# Tuning an antibody against a Thermoprotei GRF-type zinc finger protein

The target is a zinc finger GRF-type domain-containing protein from Thermoprotei: MSLTPDEREPDKEDGKRRWVIKMIKSAKSQHKLCPYYDKKTQICFLMVTMNNQQGKCDREGRFDGCPMFTNFLERVYDDYTAKKKVLPNSFQDIVWGITSI

The starting antibody Fv, numbered sequentially along each chain: VH: QVQLVQSGAEVKKPGASVKVSCKAFGYTFTNVAIHWVRQAPGQGLEWVGWINPKSGNTKYAQKFQGRVTMTRDTSISTAYMELSRLRSDDTAVYYCARYLGPGIMKAFIVWGQGTMVTVSS VL: DIQMTQSPSSVSASVGDRVTIACRASQDIDDELNWYQQRPGKAPQLLIYAADLLQSGVPSRFSGSGSGTDFTLTINSLQPEDFATYYCQQYKSYPLTFGGGTKLEIK

The two are predicted to dock like this:
Amino acid sequence: MSLTPDEREPDKEDGKRRWVIKMIKSAKSQHKLCPYYDKKTQICFLMVTMNNQQGKCDREGRFDGCPMFTNFLERVYDDYTAKKKVLPNSFQDIVWGITSI
Amino acid sequence: QVQLVQSGAEVKKPGASVKVSCKAFGYTFTNVAIHWVRQAPGQGLEWVGWINPKSGNTKYAQKFQGRVTMTRDTSISTAYMELSRLRSDDTAVYYCARYLGPGIMKAFIVWGQGTMVTVSS
Amino acid sequence: DIQMTQSPSSVSASVGDRVTIACRASQDIDDELNWYQQRPGKAPQLLIYAADLLQSGVPSRFSGSGSGTDFTLTINSLQPEDFATYYCQQYKSYPLTFGGGTKLEIK
């Protein structure tokens, strides 16, 4: 049974965005600067892992509003969803993959 | 820029020891382990072990237990692997690598250039 | 220890061909398997993580599949730059172990 054309499921299109916002808030509570930013060299580690390229952060480690950080979180969402895994509730669970060895 | 740089090639006699260094550049260190993987000429990859740079804790493959020691000097962002009582079958390229990546990625994403260790009489 | 068996050990193929490489684990590793490409004289490079997730910058002609014990790396429309040795690697448990490798030669 389909919904009428004008009825939308509230927040379905926003589920990814809501999760990303939650992760940004979680990351800000745990980190003053982007954890993928190297202060000495200004290198962005996400450019290595996300783009297979070397590159510098142009935001001095500010990660709210950063397109690279947002794209990373969207990739994590997509990876978890593709694997049918339960999405994490805390950025600590995804900052360096599984952080315990 | 984002790289692991290893010490140069070594030629050793059987019974000697070798110590290979691995200096990290461009990474903010937040407790990501440094692994060591070796590759004999013309052969596959073999995991040797890891070190946690923050704590100094290590884990070694059983095959190397008792002959390998991994250490680090955090003041110069450098990890070390020492292999003692060398045999001719220890001849290999030794790589250091960072294992964990962000998110779900658990893989070797950054590798050193490799250090050739040749053990011959 | 979990043993990883790759087959074939080498394969010759032409540009444009579809190539498949198999990797079998001695016990169930779920999807905890990576694929690496190694060019001669270079360190390995990550291609695929978690059995089927493509690393950034890797061409879409590469794909991975499988779970449990049987895994496949597929290269569609083989290119000259794909001449390399390919390794699978499990991370279900320590010690981390690699397959024996598959050398891909271009005819």

All structures and binding effects here are computed, not measured, and may be mistaken.

## VH glycine 101 to proline

Problem: Does changing glycine 101 to proline in CDR-H3 weaken binding?

Solution: Yes, predicted binding falls sharply. VH Gly101 only grazes target Trp96, and with proline the antibody has no reliable placement. Proline restricts the backbone, which this version of the loop may not tolerate. The starting design remains the best design so far.

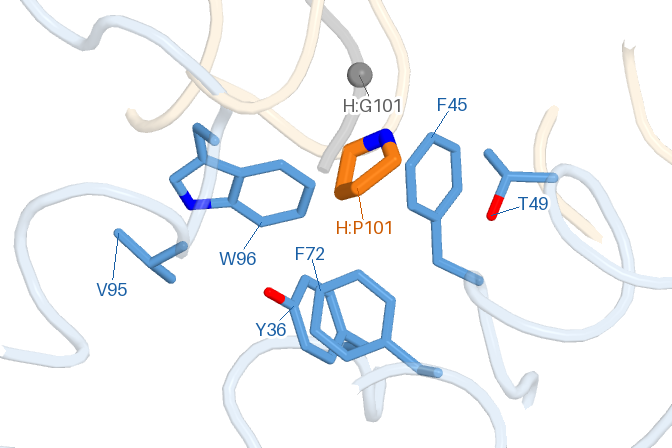
VH glycine 101 (gray) to proline (orange), overlaid on the earlier pose, with target Tyr36, Phe45 and Trp96 in blue. Throughout, dashed lines are the polar contacts of just the one model drawn; the text counts only contacts that most of the models share.

## VH lysine 106 to phenylalanine

Problem: Is the variant changing CDR-H3 lysine 106 to phenylalanine predicted to be the better binder?

Solution: No, it is predicted far worse and is dropped. VH Lys106 has no lasting target contact and the variant's pose is uncertain, so contacts do not explain the loss.

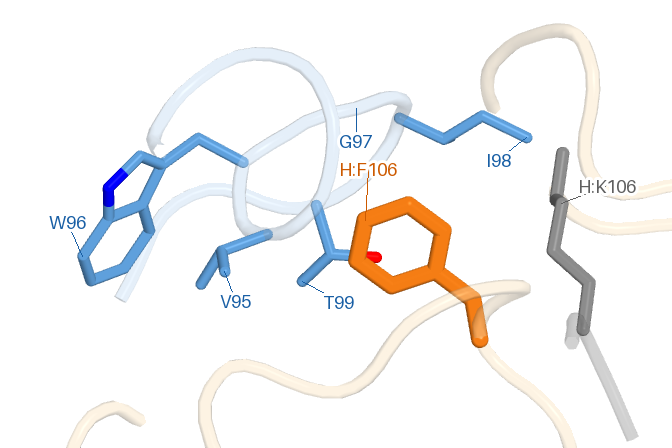
VH lysine 106 to phenylalanine, with target Val95 through Thr99.

## VL leucine 53 to valine

Problem: What does changing leucine 53 to valine in CDR-L2 do to binding?

Solution: Predicted binding is greatly reduced. VL Leu53 rests against target Asp79 and Lys83, whereas the valine variant finds no convincing fit. The shorter side chain may fail to reach that helix, and leucine stays.

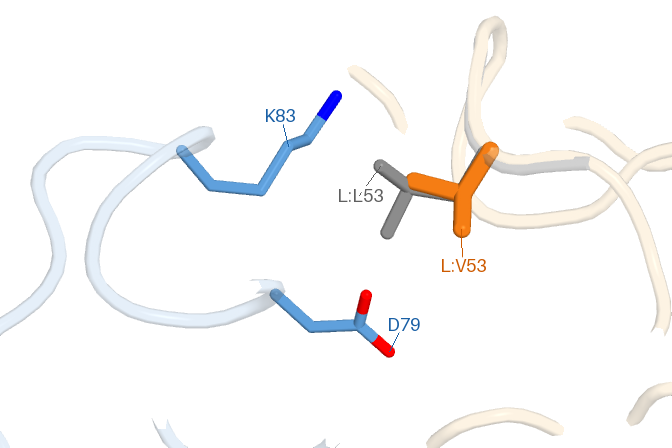
VL leucine 53 to valine, overlaid on the earlier pose, with target Asp79 and Lys83.

## VH asparagine 31 to serine and glycine 101 to proline

Problem: Does changing CDR-H1 asparagine 31 to serine and CDR-H3 glycine 101 to proline weaken binding?

Solution: Yes, the predicted loss is large. VH Asn31 has no steady partner, VH Gly101 brushes target Trp96, and the variant cannot be placed reliably. Proline alone does similar damage, making it the likelier cause. Neither change is kept.

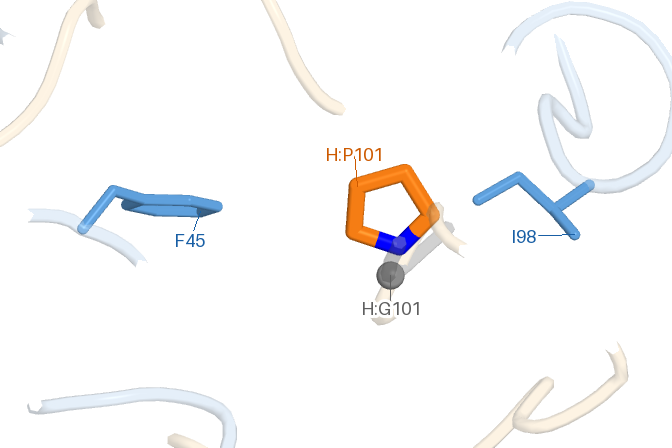
VH glycine 101 to proline, with target Phe45 and Ile98.

## VH asparagine 31 to serine and proline 102 to alanine

Problem: Does changing CDR-H1 asparagine 31 to serine and CDR-H3 proline 102 to alanine give a better predicted binder?

Solution: No, it is predicted comparable. VH Pro102 nestles against target Tyr36, Thr49 and Phe72, while alanine only skims Thr49, Phe72, Ile94 and Trp96. VH Ser31 gains a backbone-to-backbone hydrogen bond with target Ile98, and VH Ile104 trades target Lys85 for Tyr80. Gains and losses may cancel, and the starting design stands.

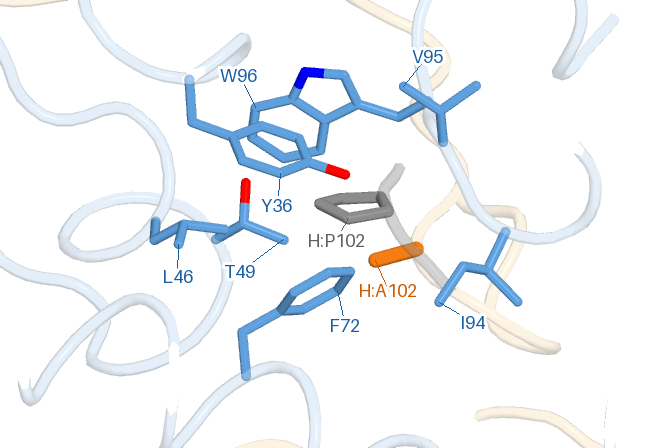
VH proline 102 to alanine, with target Tyr36, Thr49, Phe72 and Ile94.

## VL aspartate 31 to tryptophan

Problem: How does changing aspartate 31 to tryptophan in CDR-L1 affect binding?

Solution: Predicted binding is reduced. VL Asp31 lies against target Lys83 and forms a salt bridge with it. Bulky, neutral tryptophan cannot supply that charge pairing, a plausible reason for the loss. The variant has no dependable pose and is discarded.

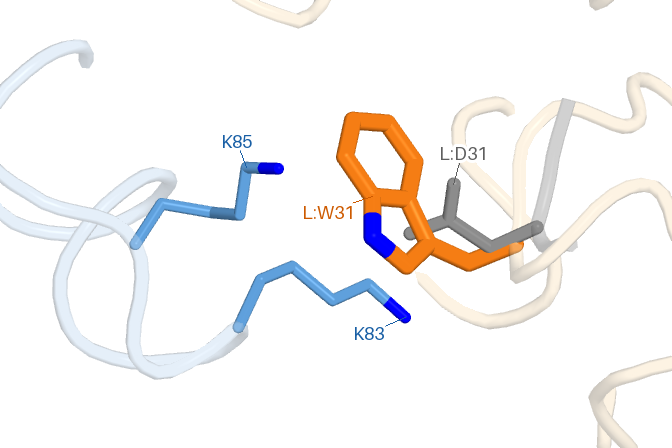
VL aspartate 31 to tryptophan, with target Lys83 and Lys85.

## VL aspartate 31 to glycine

Problem: Does changing the same aspartate 31 to glycine weaken binding?

Solution: Yes, it is predicted to, and the pose is again unresolved. Both a large replacement and a tiny one lose ground, suggesting that the negative charge facing target Lys83 matters more than size. Aspartate stays.

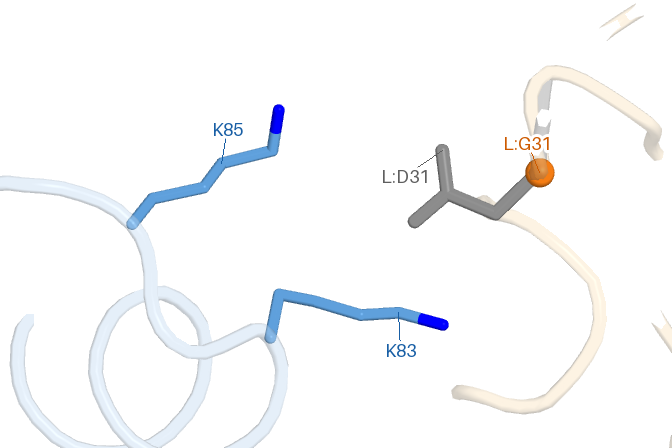
VL aspartate 31 to glycine, with target Lys83 and Lys85.

## VH glycine 26 to tyrosine

Problem: Is the variant changing CDR-H1 glycine 26 to tyrosine predicted to bind better?

Solution: No, it is predicted about equal. VH Gly26 lightly touches target Asp38, Thr41 and Ile43, and tyrosine settles against the latter two. However, VH Val2 loses its contacts with target Phe45 and Val48 and its backbone hydrogen bond to Gln54, perhaps offsetting the gain. The change is not kept.

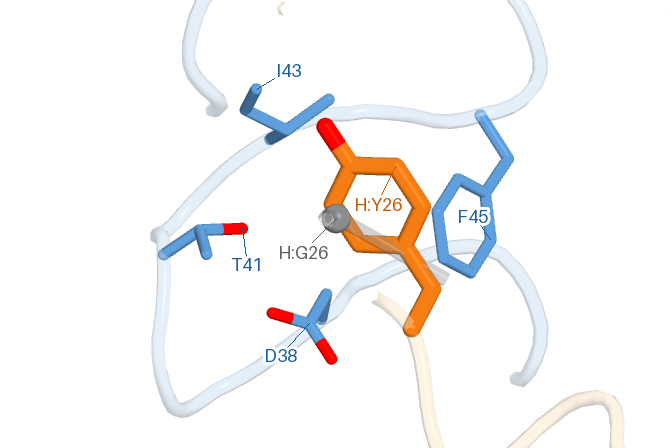
VH glycine 26 to tyrosine, with target Asp38, Thr41, Ile43 and Phe45.

## VH isoleucine 104 to valine

Problem: What is the binding consequence of changing isoleucine 104 to valine in CDR-H3?

Solution: Binding is expected to weaken. VH Ile104 leans on target Asp79 and Lys85, while the variant has no clear placement. Valine is one carbon smaller and may fill this space less well, so isoleucine stays.

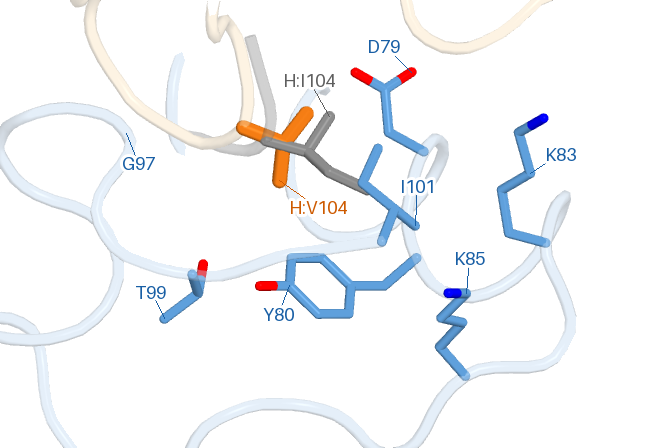
VH isoleucine 104 to valine, with target Asp79, Tyr80, Lys83 and Lys85.

## VH glycine 101 to proline and isoleucine 109 to phenylalanine

Problem: Does changing glycine 101 to proline and isoleucine 109 to phenylalanine, both in CDR-H3, weaken binding?

Solution: Yes, predicted binding drops steeply. The original residues make glancing contact with target Trp96 and Thr49, respectively, and no trustworthy pose emerges afterwards. Proline could account for the loss, leaving phenylalanine's effect unknown. Both are dropped.

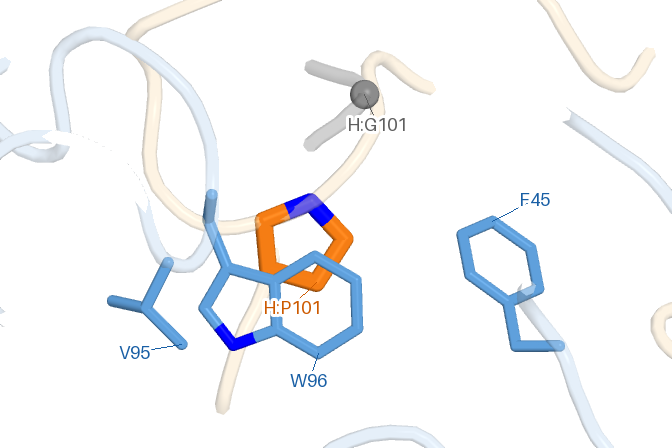
VH glycine 101 to proline, overlaid on the earlier pose, with target Phe45, Val95 and Trp96.

## VH glycine 103 to isoleucine and VL leucine 53 to asparagine

Problem: Does changing CDR-H3 glycine 103 to isoleucine and CDR-L2 leucine 53 to asparagine give a better predicted binder?

Solution: No, it is predicted far worse. VH Gly103 shares a backbone hydrogen bond with target Ile94, and VL Leu53 covers target Asp79 and Lys83. Isoleucine might crowd the close backbone approach, and polar asparagine might pack poorly. The variant's pose is uncertain and the effects cannot be separated. Neither change survives.

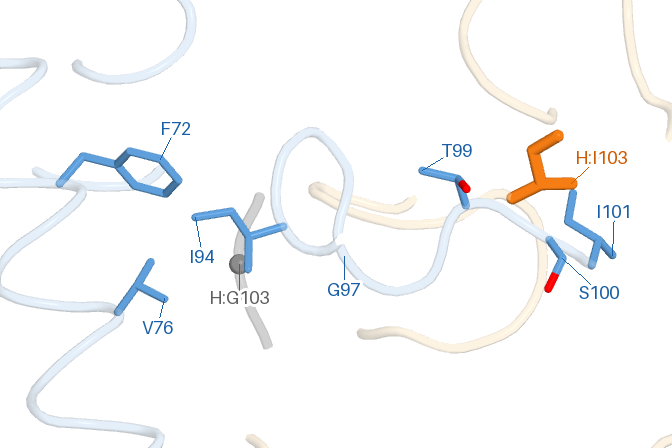
VH glycine 103 to isoleucine, overlaid on the earlier pose, with target Phe72, Val76 and Ile94.

## VL tyrosine 49 to lysine

Problem: What does changing framework tyrosine 49 to lysine do to binding?

Solution: Predicted binding is much reduced. VL Tyr49 both presses against target Asp79 and hydrogen bonds to it. Lysine offers a complementary charge yet yields no settled pose, suggesting that a flexible cation cannot replace the ring and its hydroxyl. Tyrosine stays.

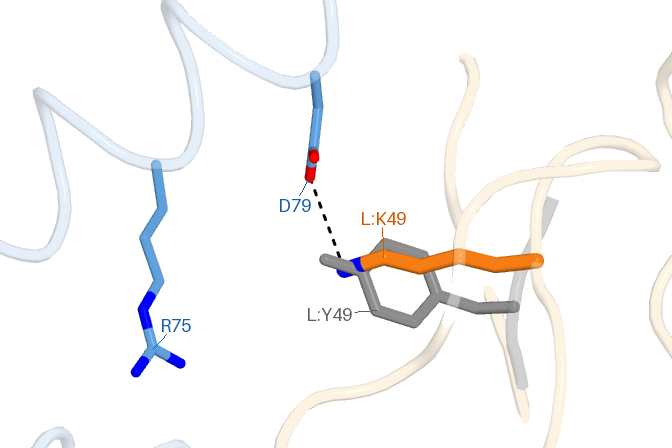
VL tyrosine 49 to lysine, with target Arg75 and Asp79.

## VH leucine 100 to glycine

Problem: Does changing leucine 100 to glycine in CDR-H3 weaken binding?

Solution: No, it is predicted to strengthen it. VH Leu100 sits against target Trp96, which glycine hardly reaches, and VH Trp50 also loses contact with target Ile101. These losses do not explain the improvement, though glycine may relieve crowding or let the loop bend more favorably. This variant becomes the best design so far.

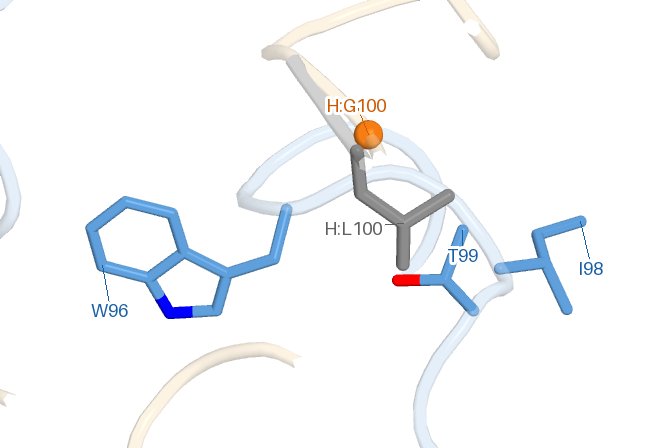
VH leucine 100 to glycine, with target Trp96, Ile98 and Thr99.

## VH glycine 101 to proline and proline 102 to alanine

Problem: With VH Gly100 in place, does changing glycine 101 to proline and proline 102 to alanine give a better predicted binder?

Solution: Yes, it is predicted far better. Beforehand, VH Gly101 shares a backbone hydrogen bond with target Gly97, and VH Pro102 contacts target Tyr36, Thr49 and Phe72. Now the pose shifts. VH Pro101 fits against target Tyr36, Phe45, Leu46, Thr49 and Phe72, and its backbone hydrogen bonds to Tyr36. VH Ala102 keeps the contact with target Phe72.

Elsewhere, VH Asn31 gains a hydrogen bond to the backbone of target Pro35, VH Val110 meets target Phe45, and VH Asn31 and Val32 leave target Trp96.

The nonpolar proline ring seems well suited to this largely hydrophobic patch. Since Pro101 fares badly between VH Leu100 and Pro102, it probably needs Gly100, Ala102 or both. The two changes carry forward together.

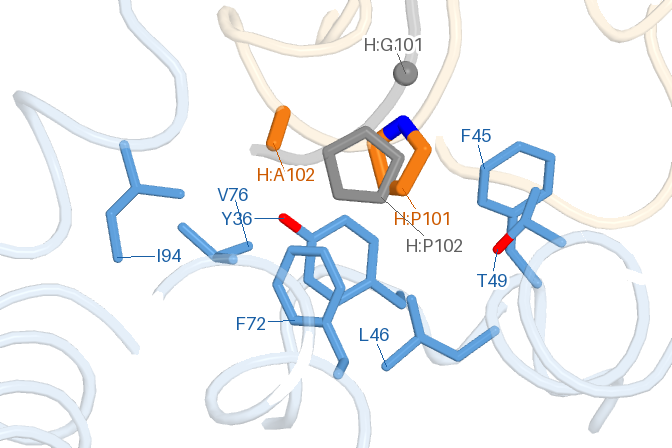
VH glycine 101 to proline and proline 102 to alanine, with target Tyr36, Phe45, Leu46, Thr49 and Phe72.

## VH glycine 100 to aspartate

Problem: How does changing CDR-H3 glycine 100 to aspartate affect the best design so far?

Solution: Predicted binding is greatly reduced. VH Gly100 only brushes target Phe45 and Ile98. Aspartate gains a hydrogen bond to target Thr49, but the pose shifts: VH Pro101 loses its packing and hydrogen bond with target Tyr36, and VH Asn31 loses its bond to target Pro35. A charged side chain may unseat the loop here. Glycine stays.

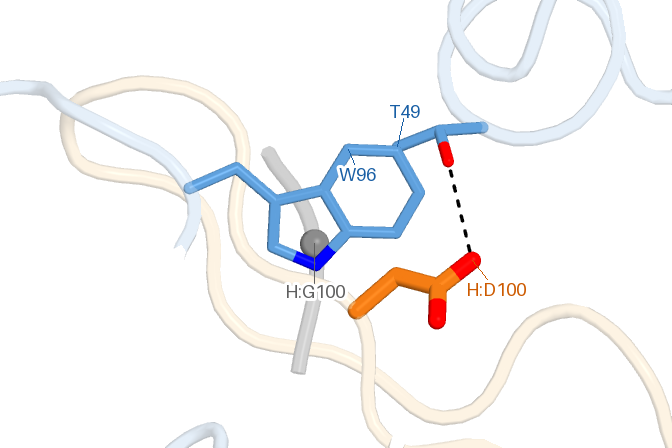
VH glycine 100 to aspartate, with target Thr49 and Trp96.

## What this target wants from a binder

The best design overall carries VH Gly100, Pro101 and Ala102. It has a confidently modelled interface and is predicted to bind far better than the start.

Its sequence: VH: QVQLVQSGAEVKKPGASVKVSCKAFGYTFTNVAIHWVRQAPGQGLEWVGWINPKSGNTKYAQKFQGRVTMTRDTSISTAYMELSRLRSDDTAVYYCARYGPAGIMKAFIVWGQGTMVTVSS VL: DIQMTQSPSSVSASVGDRVTIACRASQDIDDELNWYQQRPGKAPQLLIYAADLLQSGVPSRFSGSGSGTDFTLTINSLQPEDFATYYCQQYKSYPLTFGGGTKLEIK

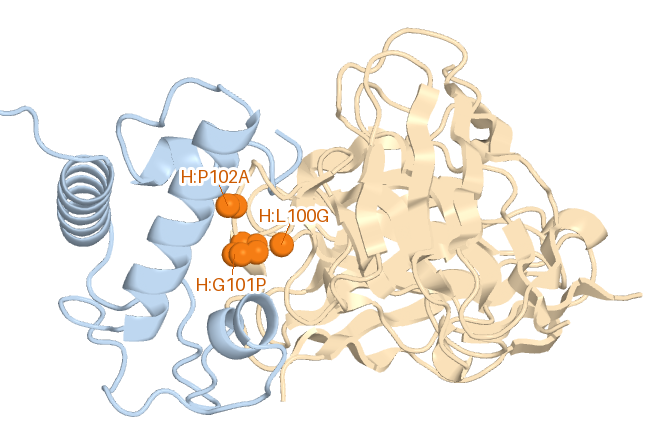
The final complex, with the target pale blue, the antibody pale orange and the changed side chains as orange spheres.

The predictions favor a CDR-H3 that sets VH Pro101 against target Tyr36, Phe45, Leu46, Thr49 and Phe72, flanked by small Gly100 and Ala102. Further along, they favor keeping VH Gly103 for its backbone bond to target Ile94, and the full length of VH Ile104 against target Asp79 and Tyr80.

On the light chain, they favor a mix of packing and polar contacts along the target helix bearing Arg75, Asp79 and Lys83. Aromatic VL Tyr49 hydrogen bonds to target Arg75 and Asp79, nonpolar VL Leu53 spans target Asp79 and Lys83, and acidic VL Asp31 and Asp52 pair with that lysine.

They disfavor shortening VL Leu53 or VH Ile104, removing the charge of VL Asp31, and placing lysine at VL 49, phenylalanine at VH 106 or aspartate at VH 100. They also disfavor VH Pro101 between the original leucine and proline, so these neighboring loop positions are best designed together.